Biochemist: The target is HesB, an Fe-S cluster assembly protein from Streptosporangiaceae, possibly just one domain of it. Where does our antibody Fv sit?

Structural biologist: On a helix and the loop that follows it, with two other loops nearby. The structures and binding outcomes are all predictions, with no affinity measurements behind them.

Biochemist: The target sequence is: MLTLTDNAVEAIRDLMVGEDVPADAGLRISPKPDEAGTLEVALASTPQAGDQVVEKEDVRVFVAEEAVPILDDKSLDAQPGTPGHPTFRLDRVT

The starting Fv, numbered sequentially along each chain, is: VH: QVQLVQSGAEVKKPGASVKVSCKAFGYNFTGDFIHWVRQAPGQGLEWVGWIYPGLNKTRYAQKFQGRVTMTRDTSISTAYMELSRLRSDDTAVYYCARGNRRKKGGLDSWGQGTMVTVSS VL: DIQMTQSPSSVSASVGDRVTIACQASQYINKFLNWYQQRPGKAPQLLIYAASTLESGVPSRFSGSGSGTDFTLTINSLQPEDFATYYCQQTYTRRSTFGGGTKLEIK

A model of the two together, with the target as the first chain:
């Protein structure tokens, strides 16, 4: 199952602050439809049917069913970008 | 220990403005919300708005939109609420409180309150 | 904005009684519901967050329950120091709202 670093949790919190979404909204990770092997992230108010819900502290990540096998051995990390616009990355969990 | 210390009582005339300060101690000021909540004499709690000091983002209750401005100075861990065009029904105790993100936004530390009196 | 309706507006009870206070949201709020106690002349204090989680230092006679729109604060074995006004608050939407309060008077 996808894991979240403390940096990722903080980044998701900050990203959610400025948005007009419910407090239980989350970051959704799904395959890009026109680019095989590439994932995209977006804010979502609710998980879609079949999504895996990954929760750590006060943040939620929704993993599209198709992306679950890709992310099962991964860790989501983040680095500060422009304020409120963090850069996310995936690392293999060893 | 988390502590919020507010500025002293204010007496204002209708049409004036007031600026209340809230100095934070004992936690990461930029990592949680500061909410402002008021209470008129003998009345219930009324949410005024919040500021998130880390990103300088704000949200106000609709009835205060256009009259309230929330700011902060991160160098001295202090939040401010300015309310303009004061009327007599703005007479209240104004509280600042920390909205703890890890507690579903629970206001787990409160300032002592600042009495603002608006009279002719 | 979400309206929070508390009932009753006041309640009179004796030491040792069990008291239940209700809070209803006008829309779904998951478990983003907090309870506060305010003693006369004092600032409010957080009692329960996330509908049912006791704040540190809060006596175990306090409990909260509910999800969605209907929530309950229960005080078992009421003590003299529980004389206060109790408020619920939703933090689900970006514009938070409080309930109207419930004044608990000790007979």
């Amino acid at each position: 199952m996808l894991t979240l670093t403390d940096n990722a949790v903080e980044a998701i919190r900050d990203l959610m602050v400025g948005e007009d979404v419910p407090a239980d909204a989350g970051l959704r990770i799904s395959p890009k439809p026109d680019e095989a092997g590439t994932l995209e992230v977006a804010l979502a108010s609710t998980p879609q049917a079949g999504d895996q819900v990954v929760e750590k502290e006060d943040v939620r990540v929704f993993v599209a069913e198709e992306a679950v096998p890709i992310l099962d051995d991964k860790s989501l990390d983040a680095q500060p970008g422009t304020p409120g616009h963090p850069t996310f990355r995936l690392d293999r969990v060893t | 220990q988390v502590q919020l210390v507010q500025s002293g009582a204010e007496v204002k005339k209708p049409g004036a403005s007031v600026k209340v300060s809230c100095k934070a101690f004992g936690y990461n000021f930029t990592g949680d919300f500061i909410h402002w909540v008021r209470q008129a004499p003998g009345q219930g709690l009324e949410w005024v708005g919040w500021i998130y000091p880390g990103l300088n983002k704000t949200r106000y209750a609709q009835k205060f939109q256009g009259r309230v401005t929330m700011t902060r100075d991160t160098s001295i861990s202090t939040a401010y609420m300015e309310l303009s065009r004061l009327r007599s029904d703005d007479t209240a105790v104004y509280y600042c409180a920390r909205g703890n993100r890890r507690k579903k936004g629970g206001l787990d530390s409160w300032g002592q309150g600042t009495m603002v009196t608006v009279s002719s | 904005d979400i309206q929070m309706t508390q009932s009753p507006s006041s309640v009179s009870a004796s030491v040792g009684d069990r008291v239940t206070i209700a809070c209803q949201a006008s829309q779904y709020i998951n478990k983003f519901l907090n309870w506060y106690q305010q003693r006369p002349g004092k600032a409010p204090q957080l009692l329960i967050y996330a509908a049912s989680t006791l704040e540190s230092g809060v006596p175990s006679r306090f409990s909260g329950s509910g999800s969605g729109t209907d929530f309950t604060l229960t005080i078992n074995s009421l003590q003299p120091e529980d004389f206060a006004t109790y408020y619920c608050q939703q933090t689900y939407t970006r514009r938070s709202t409080f309930g109207g309060g419930t004044k608990l008077e000790i007979k």

The first candidate combines heavy F33P and light N30R. What do those swaps replace?

Structural biologist: Heavy Phe33 rests on target Val17, and light Asn30 hydrogen-bonds to target Asp24. Predicted binding is far weaker, and no reliable pose emerges. Proline may distort the heavy loop, but either swap could be responsible.

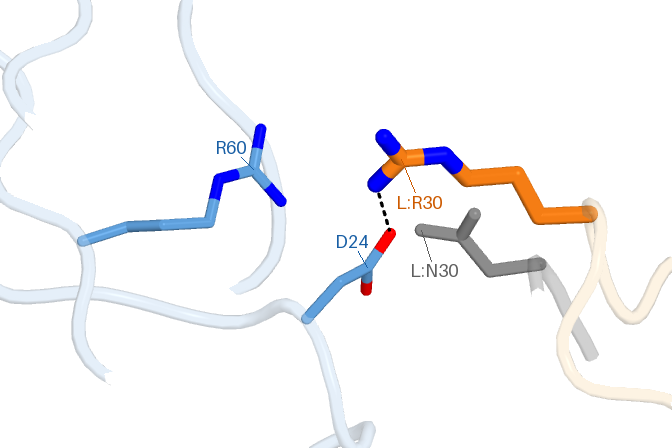
Light N30R near target Asp24 and Arg60, with the old side chain gray, the new one orange and target residues blue. In every panel, a dashed line is a polar contact in that particular model; only those that persist from model to model count as bonds in the text.

Biochemist: What about heavy R101Y with R102H?

Structural biologist: Both arginines lie near the like-charged target Arg13; heavy Arg101 packs against it and forms a salt bridge with target Asp14. The candidate scores level with the start, which remains the incumbent. Tyr101 contacts target Arg13 and Asp58, while His102 only grazes the surface. Reduced repulsion may offset the lost bridge.

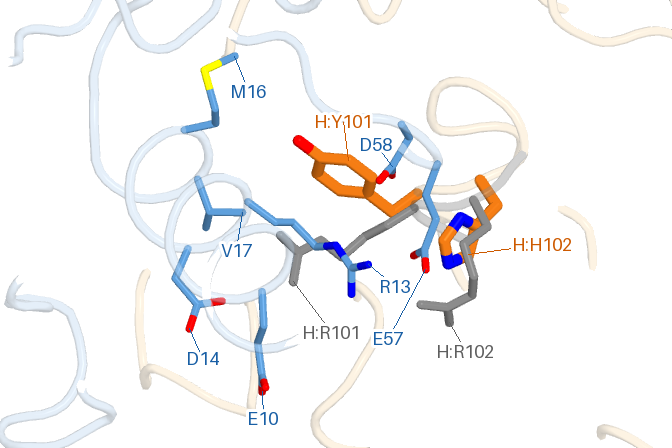
Heavy R101Y and R102H near target Arg13, Asp14, Glu57 and Asp58.

Biochemist: And heavy G54R with light R94F?

Structural biologist: Heavy Gly54 has no steady contact. Light Arg94 touches target Val17 and hydrogen-bonds to the backbone of Met16 and Glu19. The pair is predicted to stabilize the complex, so both swaps carry forward. Arg54 forms salt bridges with target Glu10 and Asp14, and Phe94 lies against target Asp20. Heavy Lys57 also gains backbone hydrogen bonds and a salt bridge. Matching the helix's acidic face probably helps, though neither swap is isolated.

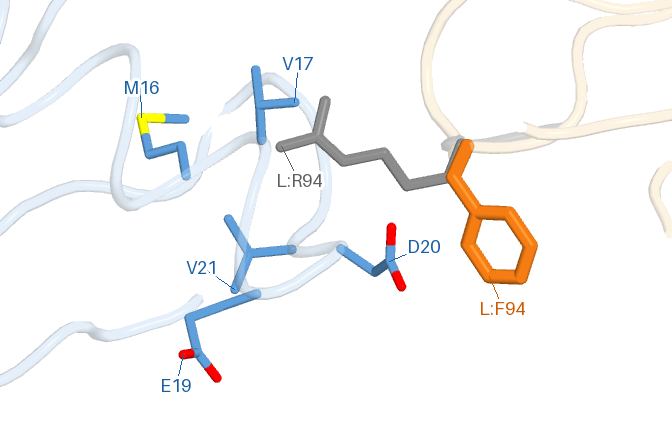
Light R94F beside target Met16, Val17, Glu19 and Asp20.

Biochemist: What does heavy R54E do on its own?

Structural biologist: It reverses the charge that pairs with target Glu10 and Asp14, and scores far below the incumbent. Glu54 loses both bridges and puts a negative charge beside Asp14, which suggests that charge complementarity matters here.

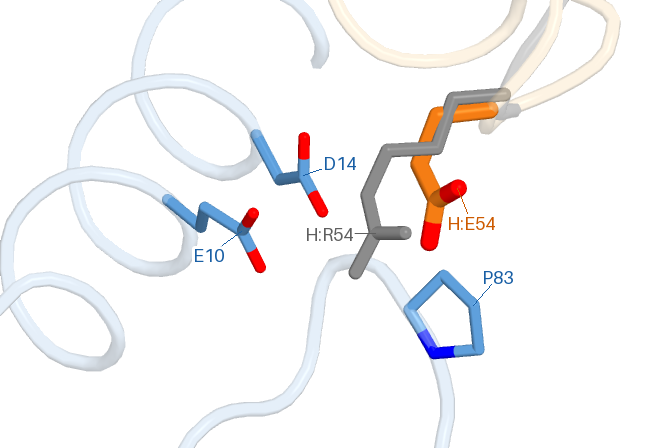
Heavy R54E with target Glu10, Asp14 and Pro83.

Biochemist: Suppose we take heavy R54G with K57Y.

Structural biologist: Arg54 holds those two acids, while Lys57 touches target Val17, bonds to the backbone of Val17 and Gly18, and bridges to Asp20. Predicted binding is much weaker, with no dependable pose to inspect. Removing two positive charges from this acidic interface is a plausible cause.

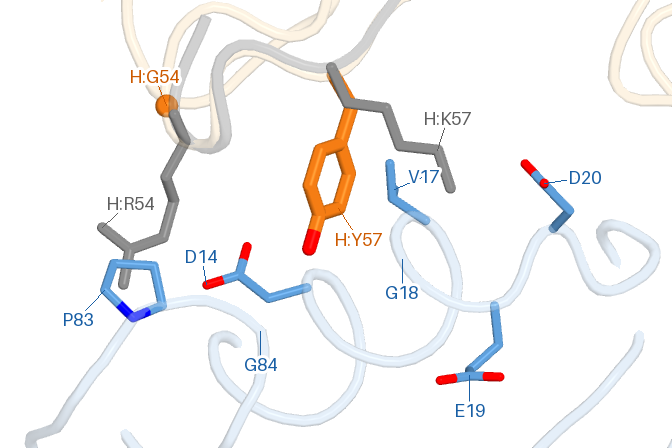
Heavy R54G and K57Y, laid onto the incumbent's pose, near target Asp14, Val17, Gly18 and Asp20.

Biochemist: How about heavy L55Y and K57F?

Structural biologist: Leu55 nestles against target Asp14, Val17 and Pro83, and Lys57 has the contacts just described. These swaps are predicted to destabilize the complex. The pose shifts, with both rings touching Asp14 and Pro83, and Phe57 also reaching Val17. The rings may compete for one patch, and phenylalanine cannot replace lysine's polar bonds.

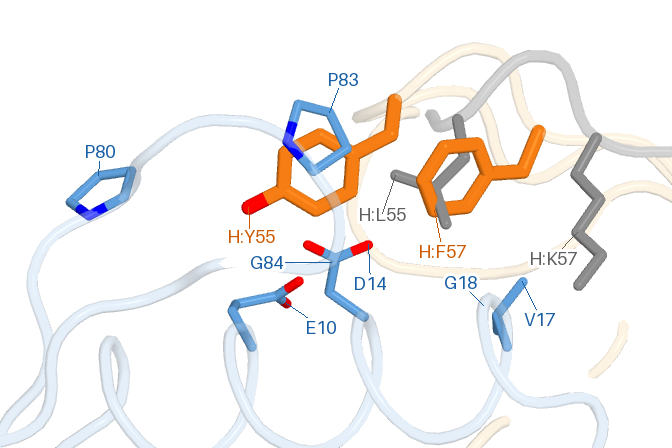
Heavy L55Y and K57F around target Asp14, Val17 and Pro83.

Biochemist: And heavy R54Y with K57L?

Structural biologist: The outgoing residues supply salt bridges to target Glu10, Asp14 and Asp20. This candidate scores far below the incumbent, and its placement is uncertain. Neither neutral replacement can form a salt bridge, which may explain the drop.

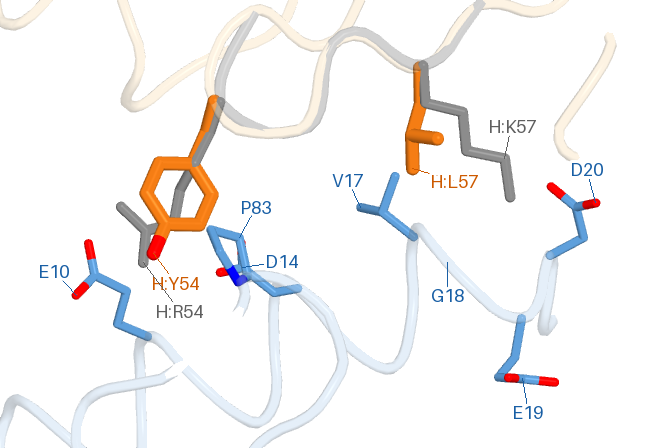
Heavy R54Y and K57L, overlaid on the incumbent's pose, with target Glu10, Asp14, Val17 and Asp20.

Biochemist: What happens with heavy F33Y and light F32N?

Structural biologist: Heavy Phe33 contacts target Val17, and light Phe32 covers target Ala23 and Asp24. Predicted binding is about the same, so the incumbent stays. Tyr33 only brushes Val17. Asp24 gains a hydrogen bond from light Asn32 and a salt bridge from heavy Lys104, but heavy Tyr52 and light Tyr92 each lose a hydrogen bond. The gains and losses seem to cancel.

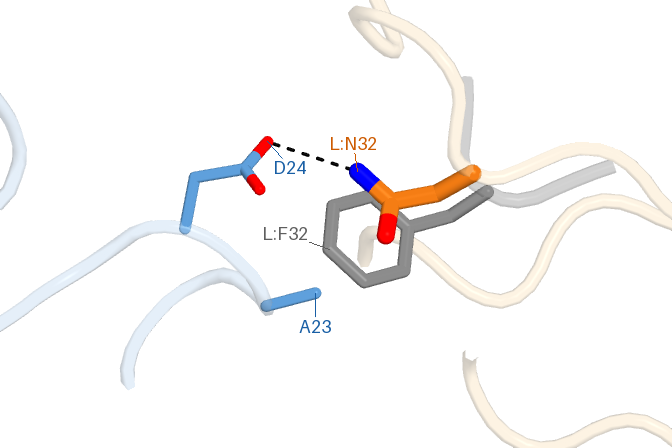
Light F32N beside target Ala23 and Asp24.

Biochemist: Next is heavy L55W with R59W.

Structural biologist: Leu55 sits against target Asp14, Val17 and Pro83, and Arg59 pairs with target Asp20. The combination is predicted to destabilize the complex greatly. Crowding or the lost charge could be responsible, but without a trustworthy pose the contacts cannot tell us.

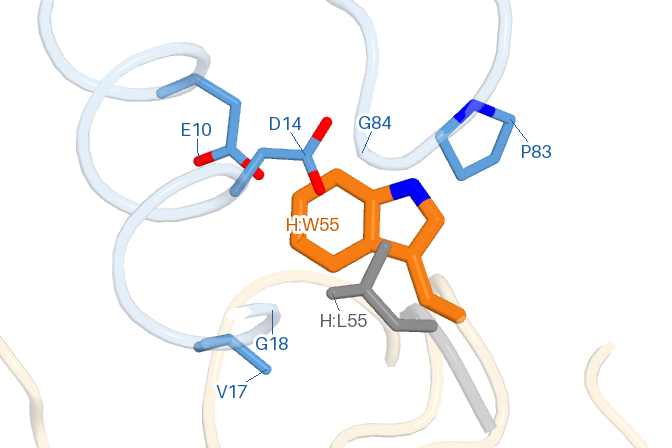
Heavy L55W near target Asp14, Val17 and Pro83.

Biochemist: What of heavy R59K with light Y92F?

Structural biologist: Heavy Arg59 has that Asp20 bridge. Light Tyr92 lies on target Pro22 and Asp24, hydrogen-bonds to Asp24, and bonds backbone to backbone with Ala23. The candidate scores roughly level and is not kept. Lys59 preserves the bridge, and Phe92 loses only the Asp24 hydrogen bond, so the hydroxyl appears dispensable here.

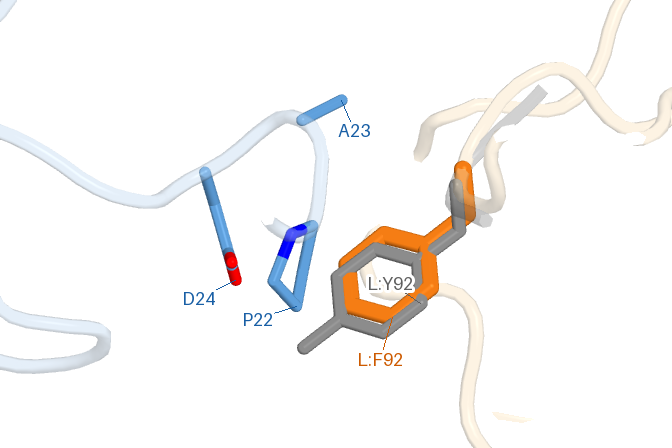
Light Y92F with target Pro22, Ala23 and Asp24.

Biochemist: And heavy F33Y alone?

Structural biologist: That adds a hydroxyl to the ring touching target Val17. Predicted binding is essentially unchanged, and Phe33 stays. Tyr33 still meets Val17, and heavy Trp50 and Arg59 pick up target Gly18. However, heavy Tyr52 loses its bond to target Asp14, and heavy Lys57 its bonds to Gly18 and Asp20. It looks like an even trade.

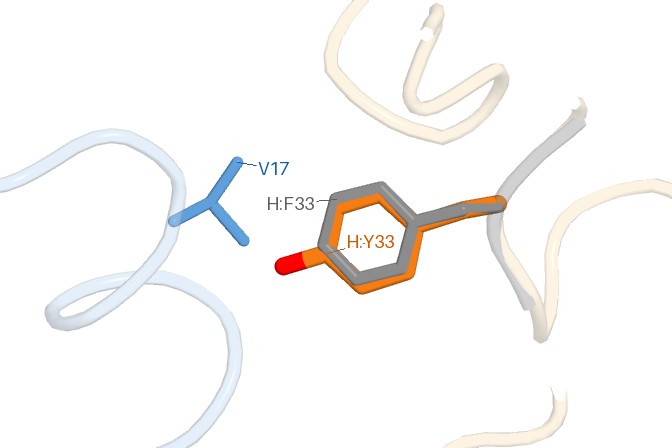
Heavy F33Y beside target Val17.

Biochemist: How does heavy K57Y fare with light F94H?

Structural biologist: Heavy Lys57 engages target Val17, Gly18 and Asp20, and light Phe94 leans on Asp20. Predicted binding is stronger, making this the incumbent. Tyr57 lies over Val17 and Gly18, while His94 hydrogen-bonds to the target backbone at Met16 and Glu19. Those contacts apparently outweigh the lost Asp20 bridges from heavy positions 57 and 59. Since Tyr57 is accommodated here, its earlier pairing with Gly54 probably suffered from losing Arg54, although light position 94 also differs.

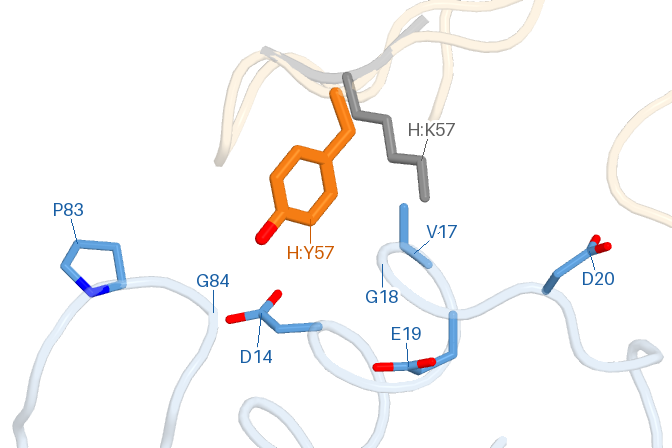
Heavy K57Y near target Val17, Gly18 and Asp20.

Biochemist: From there, what about heavy L55H and light Y28R?

Structural biologist: Heavy Leu55 now touches target Asp14 and Pro83, while light Tyr28 skims target Asp24. The candidate scores below the incumbent. His55 hydrogen-bonds to Asp14 but leaves Pro83, and Arg28 finds no lasting partner. Lost nonpolar packing may be the cost, though the swaps cannot be separated.

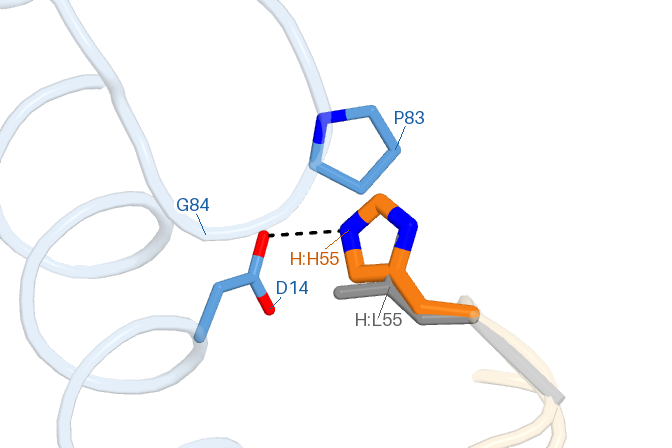
Heavy L55H with target Asp14, Pro83 and Gly84.

Biochemist: And light F32L with Y92F?

Structural biologist: Together those rings cover target Pro22, Ala23 and Asp24. Predicted binding comes out weaker. Leu32 keeps Ala23 but loses Asp24, and Phe92 again lacks the Asp24 hydrogen bond. Y92F is tolerated in another pairing, so I suspect Leu32, or the combined loosening around Asp24.

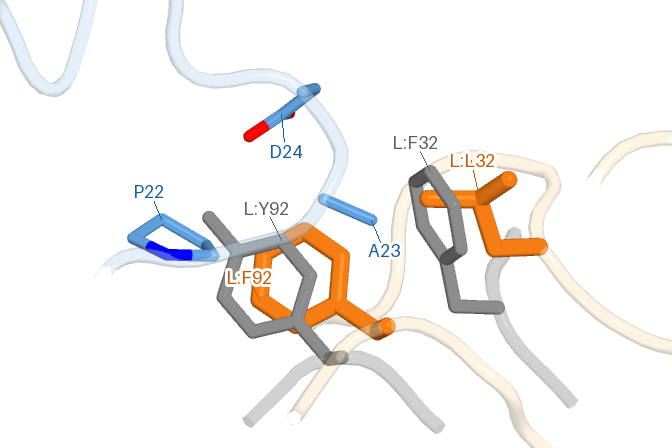
Light F32L and Y92F beside target Pro22, Ala23 and Asp24.

Biochemist: What does heavy F33L do?

Structural biologist: It replaces the ring against target Val17 with a smaller, branched side chain. The swap is predicted to stabilize the complex and carries forward. Leu33 hardly reaches Val17, but heavy Tyr52 gains packing against target Asp14, and heavy Arg59 bonds to the backbone of target Gly18. Leucine's own contacts don't explain the gain; perhaps it lets its neighbours settle.

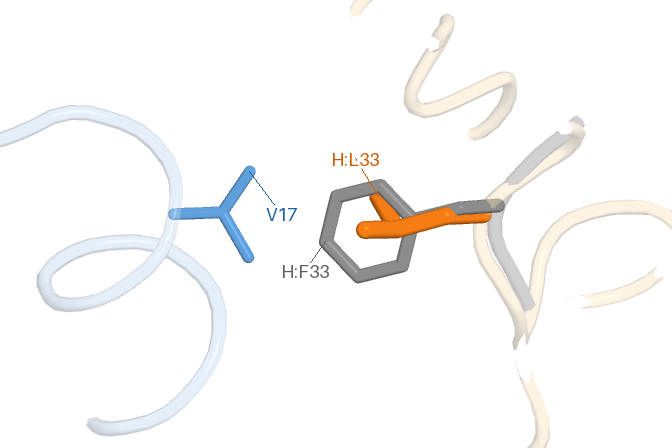
Heavy F33L next to target Val17.

Biochemist: Then heavy G31W with R101Y?

Structural biologist: Gly31 just grazes target Arg13. Arg101 lies against Arg13 and, in this incumbent, bridges to target Glu57 and Asp58. The candidate scores about even and is not adopted. Tyr101 keeps the packing and hydrogen-bonds to Glu57. Trp31 reaches target Glu10 while heavy Arg54 loses it, so one contact may simply displace another.

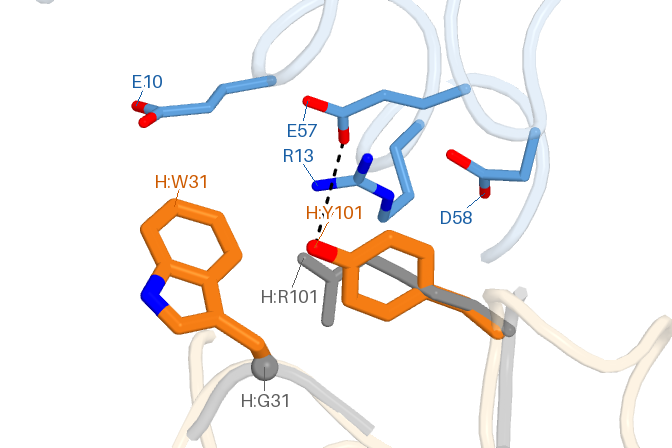
Heavy G31W and R101Y among target Glu10, Arg13, Glu57 and Asp58.

Biochemist: What about heavy R101I and light H94G?

Structural biologist: Heavy Arg101 has those two bridges. Light His94 now touches target Val17 and bonds to the backbone of Met16, Val17 and Glu19. Predicted binding is weaker. Ile101 still meets target Arg13 and Asp58 but makes no polar bonds, and Gly94 only brushes target Asp20. Losing polar contacts at either position could account for it.

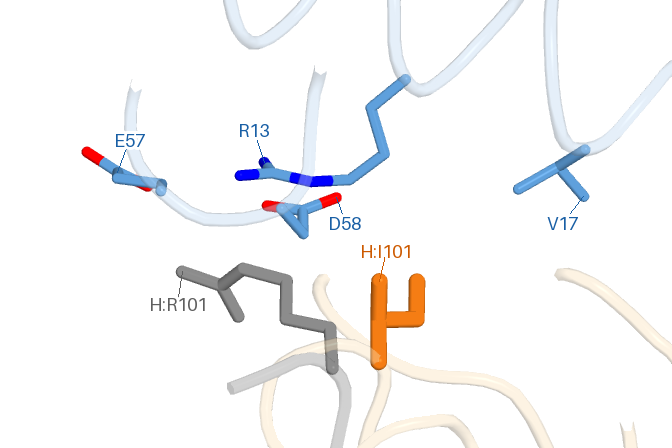
Heavy R101I near target Arg13, Glu57 and Asp58.

Biochemist: And light Y92K with H94R?

Structural biologist: Tyr92 holds the target from Pro22 to Asp24, and His94 makes those backbone bonds. The pair scores below the incumbent. Lys92 keeps the packing and backbone bond and adds a salt bridge to Asp24, but Arg94 makes only glancing contacts. The new bridge probably cannot repay the loss of histidine's bonds.

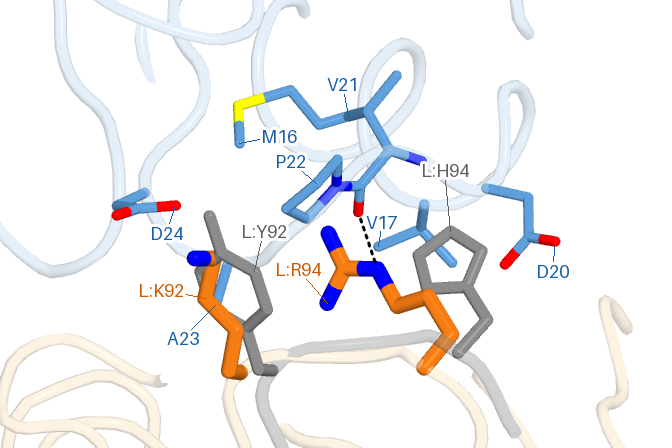
Light Y92K and H94R with target Met16, Val17, Asp20, Pro22 and Asp24.

Biochemist: Which candidate ranks highest overall?

Structural biologist: The one carrying heavy F33L, G54R and K57Y with light R94H. Its predicted binding is far stronger than the start's, and its interface is modelled with confidence.

Its sequence is: VH: QVQLVQSGAEVKKPGASVKVSCKAFGYNFTGDLIHWVRQAPGQGLEWVGWIYPRLNYTRYAQKFQGRVTMTRDTSISTAYMELSRLRSDDTAVYYCARGNRRKKGGLDSWGQGTMVTVSS VL: DIQMTQSPSSVSASVGDRVTIACQASQYINKFLNWYQQRPGKAPQLLIYAASTLESGVPSRFSGSGSGTDFTLTINSLQPEDFATYYCQQTYTHRSTFGGGTKLEIK

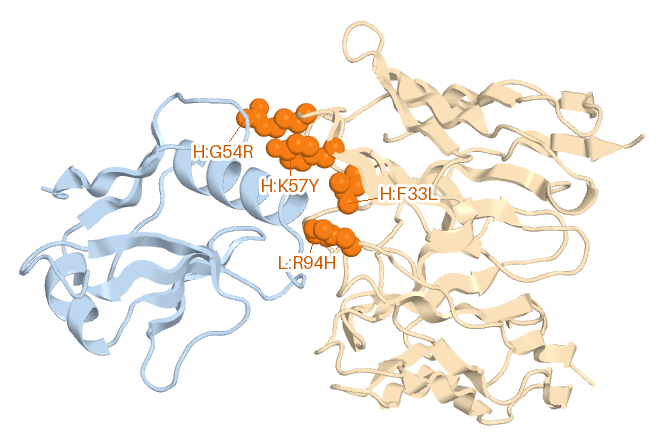
The whole final complex, with the target pale blue, the binder pale orange and the side chains that differ from the start as orange spheres.

Biochemist: So what does this target want from a binder?

Structural biologist: The predictions most clearly favor arginine at heavy 54, facing target Glu10 and Asp14. Around target Val17 they favor the aromatic heavy Trp50, Tyr52 and Tyr57, with leucine at heavy 33 and, beside Asp14, at heavy 55. Histidine suits light 94, apparently by bonding to exposed target backbone, though its benefit is never separated from that of Tyr57. Rings at light 32 and 92 cover target Pro22 to Asp24, and heavy 101 accepts arginine or tyrosine, both able to make polar bonds to target Glu57.

They disfavor an acid at heavy 54. On the less certain evidence of paired swaps, they also disfavor proline at heavy 33, rings at heavy 55, and giving up the backbone bonds that histidine makes at light 94.